# Editing a minibinder against trafficking protein particle complex subunit 2

The starting design was a four-helix minibinder of 68 residues, modelled against eukaryotic trafficking protein particle complex subunit 2.

Target sequence: MNSFFVMVGSDDTLLFENQVINNGKAASLASVGLSSGMDKADQKDVLTHFVLFSALDVVDEEMWRTQNMFLRKVDKFEEWEVSAFVTAGNIRFLILHDARNDDGIRTFFTRVYDLYMKMALNPFYKLNSPITSPSFAAKVRALADEHL

Starting binder: MSRAEEFARDLLERIPERGDDAEEIESYLRQLLELGRAGDLAGYFEIAYEFFQFLGSDHAEDWYEARR

This is the structural model for those sequences.
Amino acid sequence: MNSFFVMVGSDDTLLFENQVINNGKAASLASVGLSSGMDKADQKDVLTHFVLFSALDVVDEEMWRTQNMFLRKVDKFEEWEVSAFVTAGNIRFLILHDARNDDGIRTFFTRVYDLYMKMALNPFYKLNSPITSPSFAAKVRALADEHL
Amino acid sequence: MSRAEEFARDLLERIPERGDDAEEIESYLRQLLELGRAGDLAGYFEIAYEFFQFLGSDHAEDWYEARR
């Protein structure tokens, strides 16, 4: 399963970004033709960010329709789907993924939320600040490898 | 309704038909690339709005309002 995971603060600051590539389906999202003057990796990033950031508005609308923190398939593009997790503090986790794995994604979000809460208990962490801890990043990658 | 699919499909369909504007399109795409990688969502939405206006997209106004 290939995935792109982001954490967005309540003030729309990008807190964290992680890419997990397990299987070569990236070509379908890199739907070629954006520009012949850009390499394909750059075109893929542009389209990936575009899909994720446009989905944020849908997440914010959908979170009022349910009491569930986990929002599956709030948006899609081709075979890719966006799932989300909205914390009580309005931190939005979004994942763009190319295969159905609702249980794995739910567990991943829950485990990352546990990590976030522990990090946020640090009185020196300013709310909505980017998360630059290499330890946090490594733990998120390990959780992605385990559950996704 | 899939908002991301609607916007992304509109973008992809319009770009191939705008070959005469290739340099301007590449400039917008590189700005979006840099803003996305930097995590500057406010800047990203602003440039995306300008890009959709440049492309003549019916969705330019919808994109602007996504900022709230």

The binder gathered around the target helix carrying F50 and F53. Binder F7, A8, Y44, F52 and W63 touched target F50, while L41, Y44 and F45 met target F53. Binder L29 and L33 lay against target M38. At the margins, binder R3 formed salt bridges with target D57 and E61, and R37 with target D42 and D45.

All structures here were computed, and every statement about binding comes from a prediction of the interface, not a measurement. Each mutant was built on the current lead and compared with it.

## L12R

The L12R mutant was predicted to bind about as well as the starting design, which remained the current lead. In helix 1, the leucine had rested on target L34, whereas the arginine leaned on target V32, apparently an even trade.

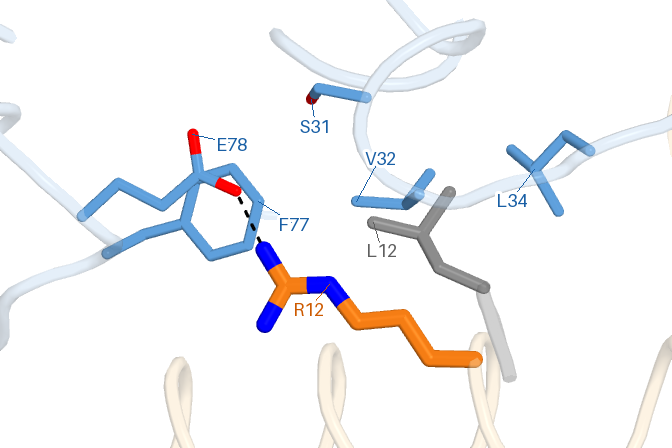
L12R near target V32 and L34, with the old side chain gray, the new one orange and target residues blue. Dashes in these pictures mark polar contacts in a single prediction; only those that persist from model to model count as bonds in the text.

## A8W and L12R

Combining A8W with L12R gave better predicted binding, and both edits entered the current lead. Alanine had reached target F50 and F77; tryptophan kept these and added target V32, V46 and L47. R12 only grazed the surface. Since L12R alone had been neutral, the gain probably came from the large indole ring filling a hydrophobic hollow.

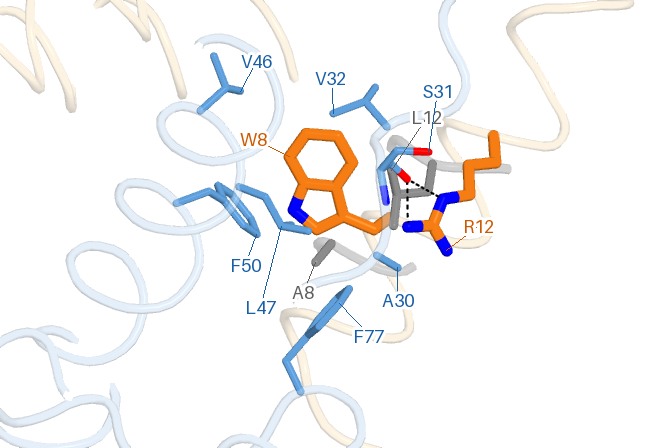
A8W and L12R with target V32, V46, L47, F50 and F77.

## S2G

S2G was predicted to bind better and was carried forward. Near the binder's N terminus, serine had hydrogen-bonded to the backbone of target K76, which glycine scarcely touched. However, the backbones of binder R3 and A4 regained hydrogen bonds to target D75 that the previous step had lost. Glycine's flexibility may have let helix 1 settle there.

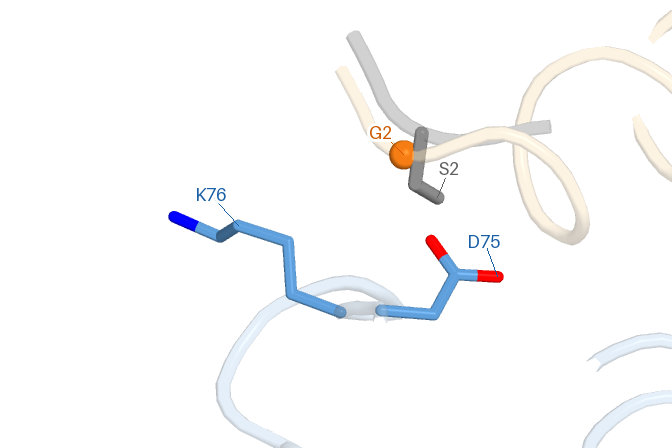
S2G beside target D75 and K76.

## W8A and G36P

With W8A and G36P, predicted binding was worse, and neither edit was kept. Alanine retained target V32 and F77 but lost V46, L47 and F50. Proline packed against target H49 and F53, though it can strain a helix. Emptying the hollow was a plausible cause, but the two effects were not separated.

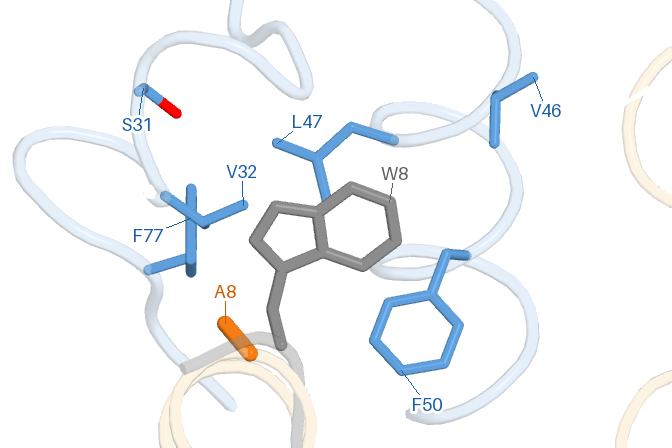
W8A amid target V32, V46, L47, F50 and F77.

## L29F and G39N

The mutant carrying L29F and G39N was predicted to bind worse. In helix 2, phenylalanine kept the contact with target L34 and added M38. In the following loop, asparagine pressed on target L14, which glycine had only brushed. These added contacts did not explain the decline.

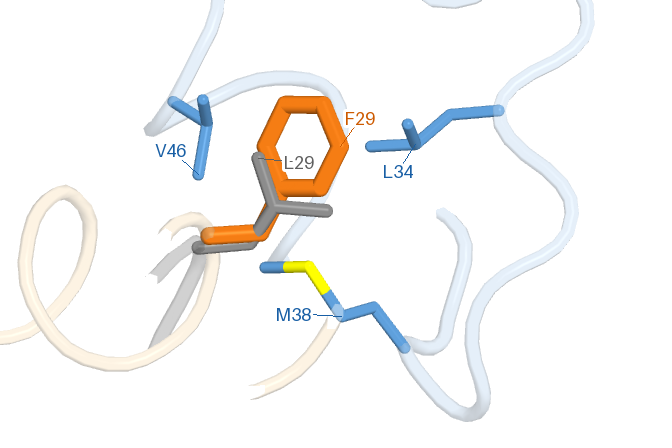
L29F near target L34, M38 and V46.

## E5A and L29R

Worse binding was also predicted for E5A with L29R. Alanine still touched target F77 but lost the glutamate's packing on target E78 and its hydrogen bond to that residue's backbone. Arginine spread across target L34, S36 and M38 and bonded to the S35 backbone, yet brought charge to a greasy patch. Either edit could have been costly.

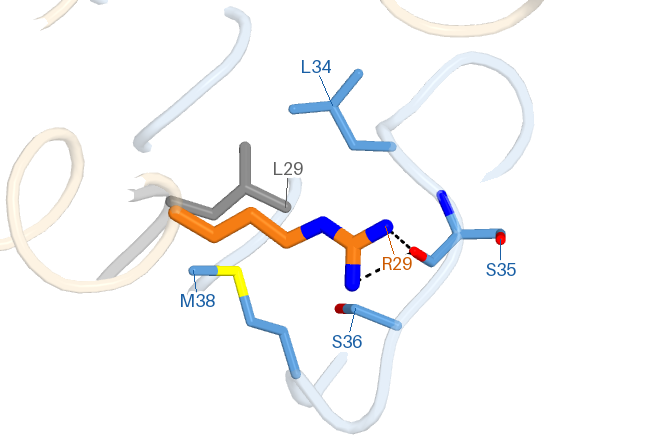
L29R alongside target L34, S35, S36 and M38.

## E5L

On its own, E5L was predicted to bind worse. Leucine preserved the packing on target F77 and removed the like-charge pairing with target E78, but its side chain could not form a hydrogen bond. The glutamate's bond to the E78 backbone seemed to be worth more than the repulsion cost.

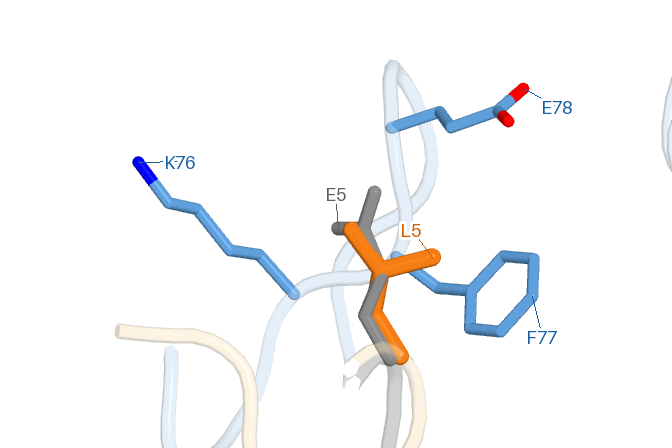
E5L next to target K76, F77 and E78.

## W8N and R12G

W8N together with R12G was predicted to bind far worse. Of the tryptophan's hydrophobic partners, the small, polar asparagine retained only target F77. Glycine gave up target V32 and may also have loosened helix 1. The result fitted a need for bulk at position 8, without isolating it.

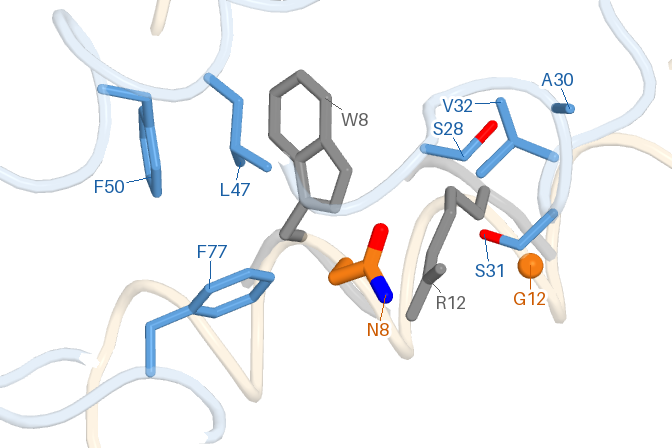
W8N and R12G with target S31, V32, L47, F50 and F77.

## R3S and E5H

The prediction for R3S with E5H was worse binding. Serine lost the arginine's salt bridge to target D57 and the hydrogen bonds to target S54 and D75. Histidine made only glancing contact with target K76 and F77. Two polar anchors of helix 1 had gone together, so their shares of the loss were unclear.

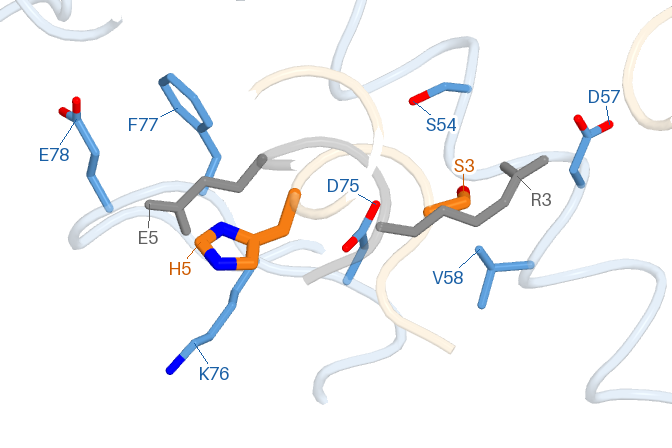
R3S and E5H near target S54, D57, D75, F77 and E78.

## R67D

R67D left predicted binding essentially unchanged and was not adopted. At the end of helix 4, arginine had formed salt bridges with target D12, D57 and D60, while aspartate made no lasting contact. Exposed bridges from a flexible terminus may be worth little, and this arginine had also sat near the like charge of target R92.

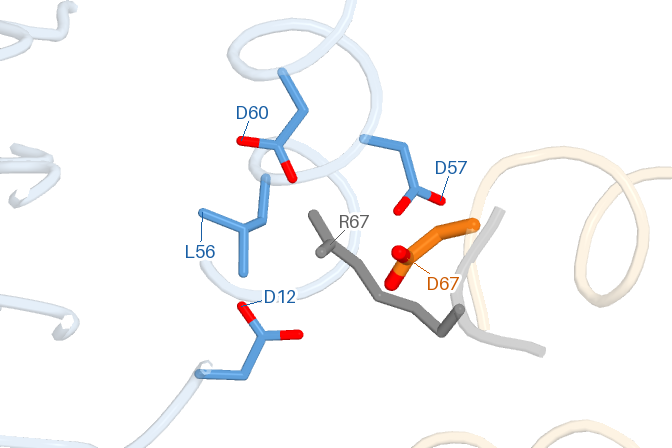
R67D by target D12, L56, D57 and D60.

## R3M

The R3M mutant was predicted to bind worse. Methionine kept the main-chain hydrogen bond to target D75 but lost the salt bridge to target D57 and the bond to the S54 backbone. Because methionine is long but uncharged, this single edit suggested that arginine's charged, hydrogen-bonding tip mattered.

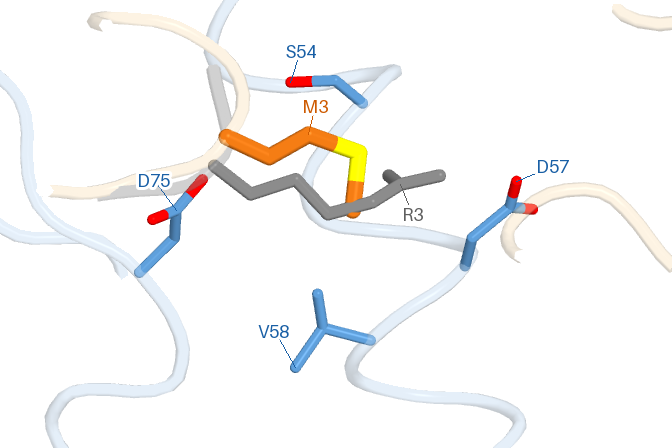
R3M facing target S54, D57, V58 and D75.

## F45Y

No real change in predicted binding followed F45Y, and the current lead stood. Both rings packed from helix 3 onto target F53, and tyrosine added a hydrogen bond to that residue's backbone. The new bond may merely have repaid the cost of taking the hydroxyl out of water.

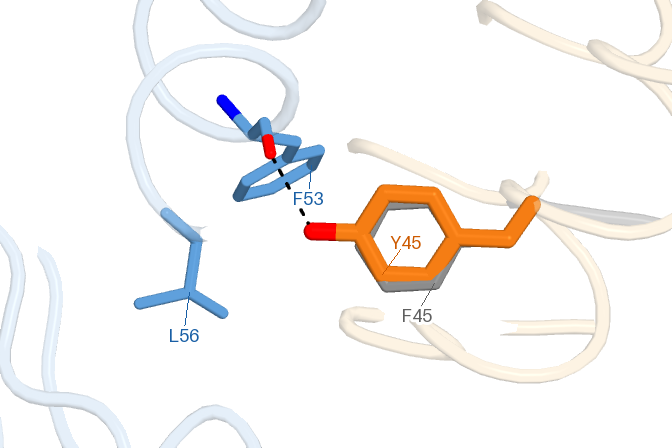
F45Y beside target F53 and L56.

## G39N

By itself, G39N was predicted to bind worse. Asparagine again packed on target L14, and binder L41 gained contact with target D12, so the contacts offered no explanation. The loop may need a backbone shape that suits glycine. This edit could also have accounted for the earlier decline with L29F.

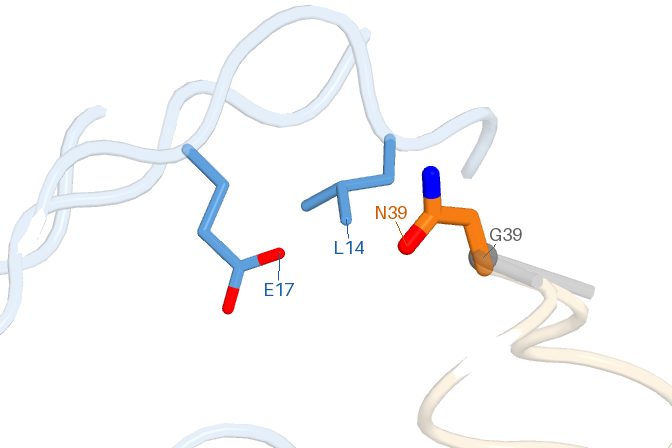
G39N near target L14 and E17.

## R30D and W63F

R30D paired with W63F was predicted to bind far worse, and no reliable pose emerged. In the current lead, R30 had bonded to the backbone of target G37, and W63 had rested on target F50 and S54. Aspartate might have been repelled by nearby target D42, but without a pose neither edit could be blamed.

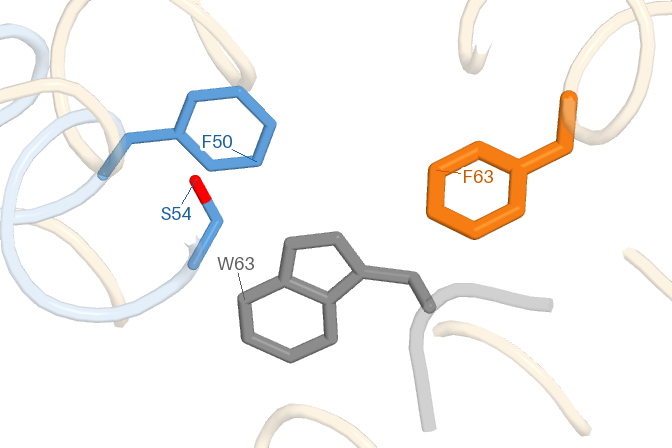
W63F laid onto the earlier design's pose, with target F50 and S54.

## F7Y and F45R

Better binding was predicted for F7Y with F45R, and this mutant became the current lead. Tyrosine stayed on target F50. Arginine exchanged packing on target F53 for salt bridges to target D12 and D57, which binder R67 relinquished. A charge fixed within helix 3 may serve these acids better than one at the terminus, although neither edit was tested alone.

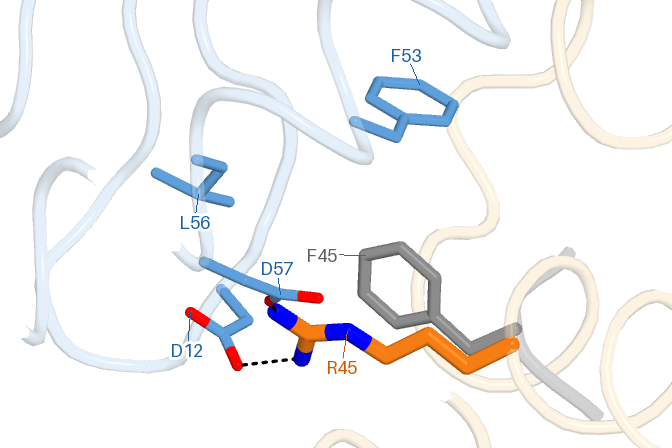
F45R among target D12, F53, L56 and D57.

## L11Q and A66F

The L11Q and A66F mutant was predicted to bind far worse. Glutamine lost the leucine's faint contact with target L34, and phenylalanine put a nonpolar ring against target D57. Elsewhere, binder W8 lost target V46 and binder R30 lost a salt bridge to target D42. Either edit may have disturbed the seating of the helices.

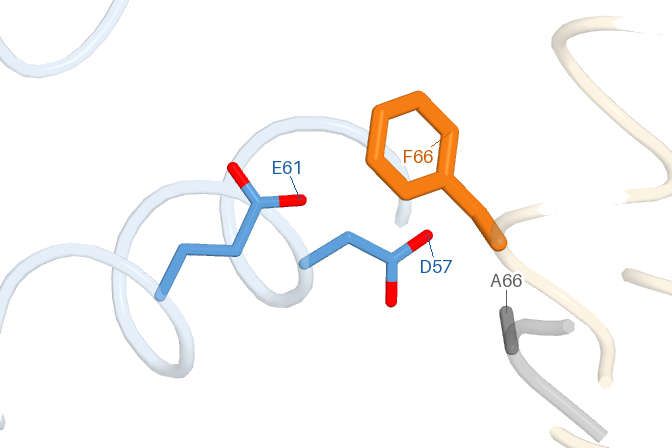
A66F next to target D57 and E61.

## F52L and W63F

Making F52L and W63F together gave worse predicted binding. Both original rings had packed on target F50. The leucine had no persistent target contact, and the new phenylalanine just skimmed target S54. Shrinking both side chains probably left F50 less well enclosed.

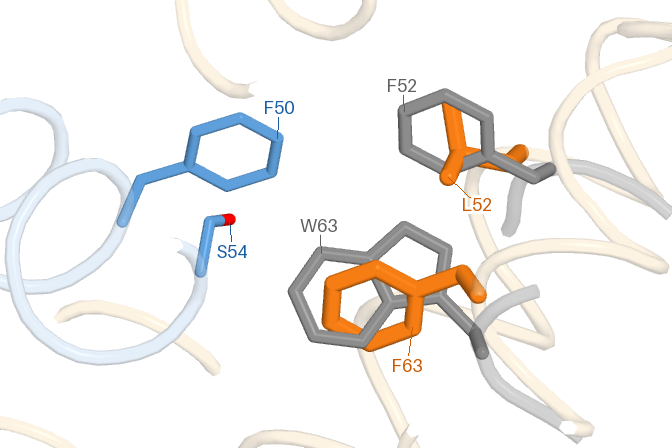
F52L and W63F around target F50 and S54.

## H59N and W63F

H59N with W63F was predicted to bind about the same, so the current lead was retained. Neither residue at position 59 held the target, and F63 stayed on target F50. The smaller ring thus seemed tolerable, pointing to R30D and F52L, or their combination with W63F, in the earlier losses.

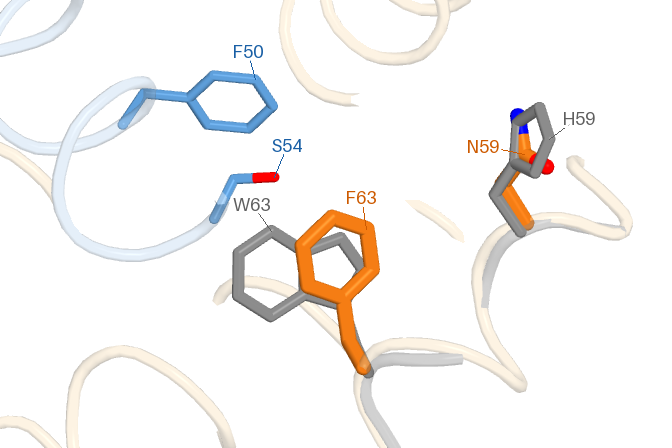
H59N and W63F with target F50 and S54.

## L33A and Y44W

For L33A with Y44W, the prediction was worse binding. Alanine kept target D42 but lost the hydrophobic M38 and V46. Tryptophan packed on target H49, F50 and F53 but lacked the tyrosine's hydrogen bond to the F50 backbone. Either loss could have contributed.

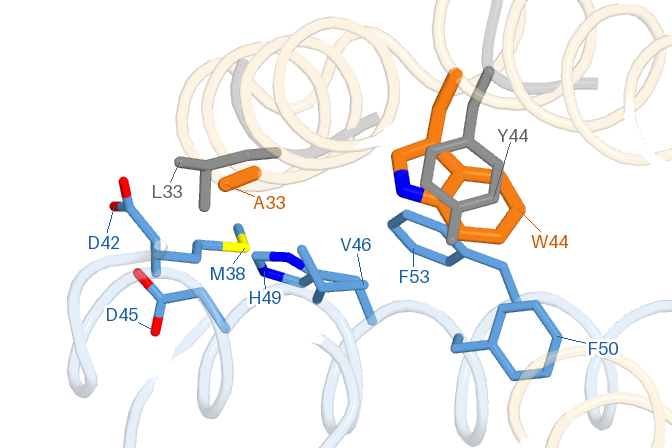
L33A and Y44W with target M38, D42, V46, H49, F50 and F53.

## The final design

The best design carried S2G, F7Y, A8W, L12R and F45R. It had a confidently modelled interface and was predicted to bind far better than the start.

Final binder: MGRAEEYWRDLRERIPERGDDAEEIESYLRQLLELGRAGDLAGYREIAYEFFQFLGSDHAEDWYEARR

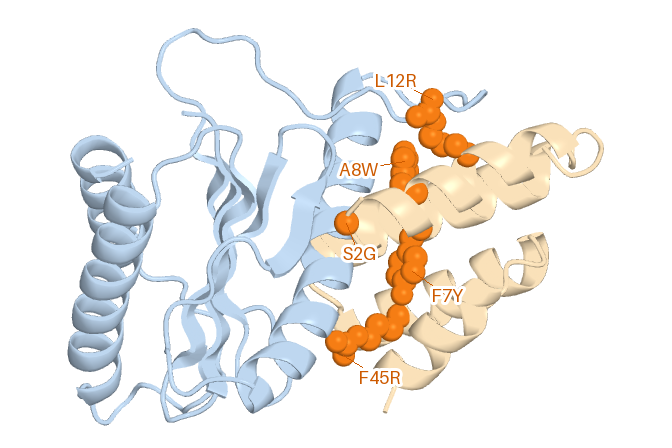
The whole final complex, with the target pale blue, the binder pale orange and side chains that differ from the start as orange spheres.

## What this target wants from a binder

The predictions favor a large aromatic at binder position 8, filling the hollow lined by target V32, V46, L47, F50 and F77. They also favor aromatics at 7, 52 and 63 around target F50, leucine at 33 against target M38 and V46, and tyrosine at 44 bonding to the F50 backbone, although these were changed only in pairs.

Around that core, the predictions favor arginine at binder position 3 near target D57 and E61, glutamate at 5 for the target E78 backbone, and glycine at 2 and 39. Arginines at 30, 37 and 45 complemented target D12, D42, D45 and D57, though their individual worth was not established.

The changes to avoid are shrinking the hydrophobic core, stripping the polar anchors from helix 1 and, less certainly, placing an acid or a bulky nonpolar ring beside the target's acids. Extra contacts alone were no guarantee of better predicted binding.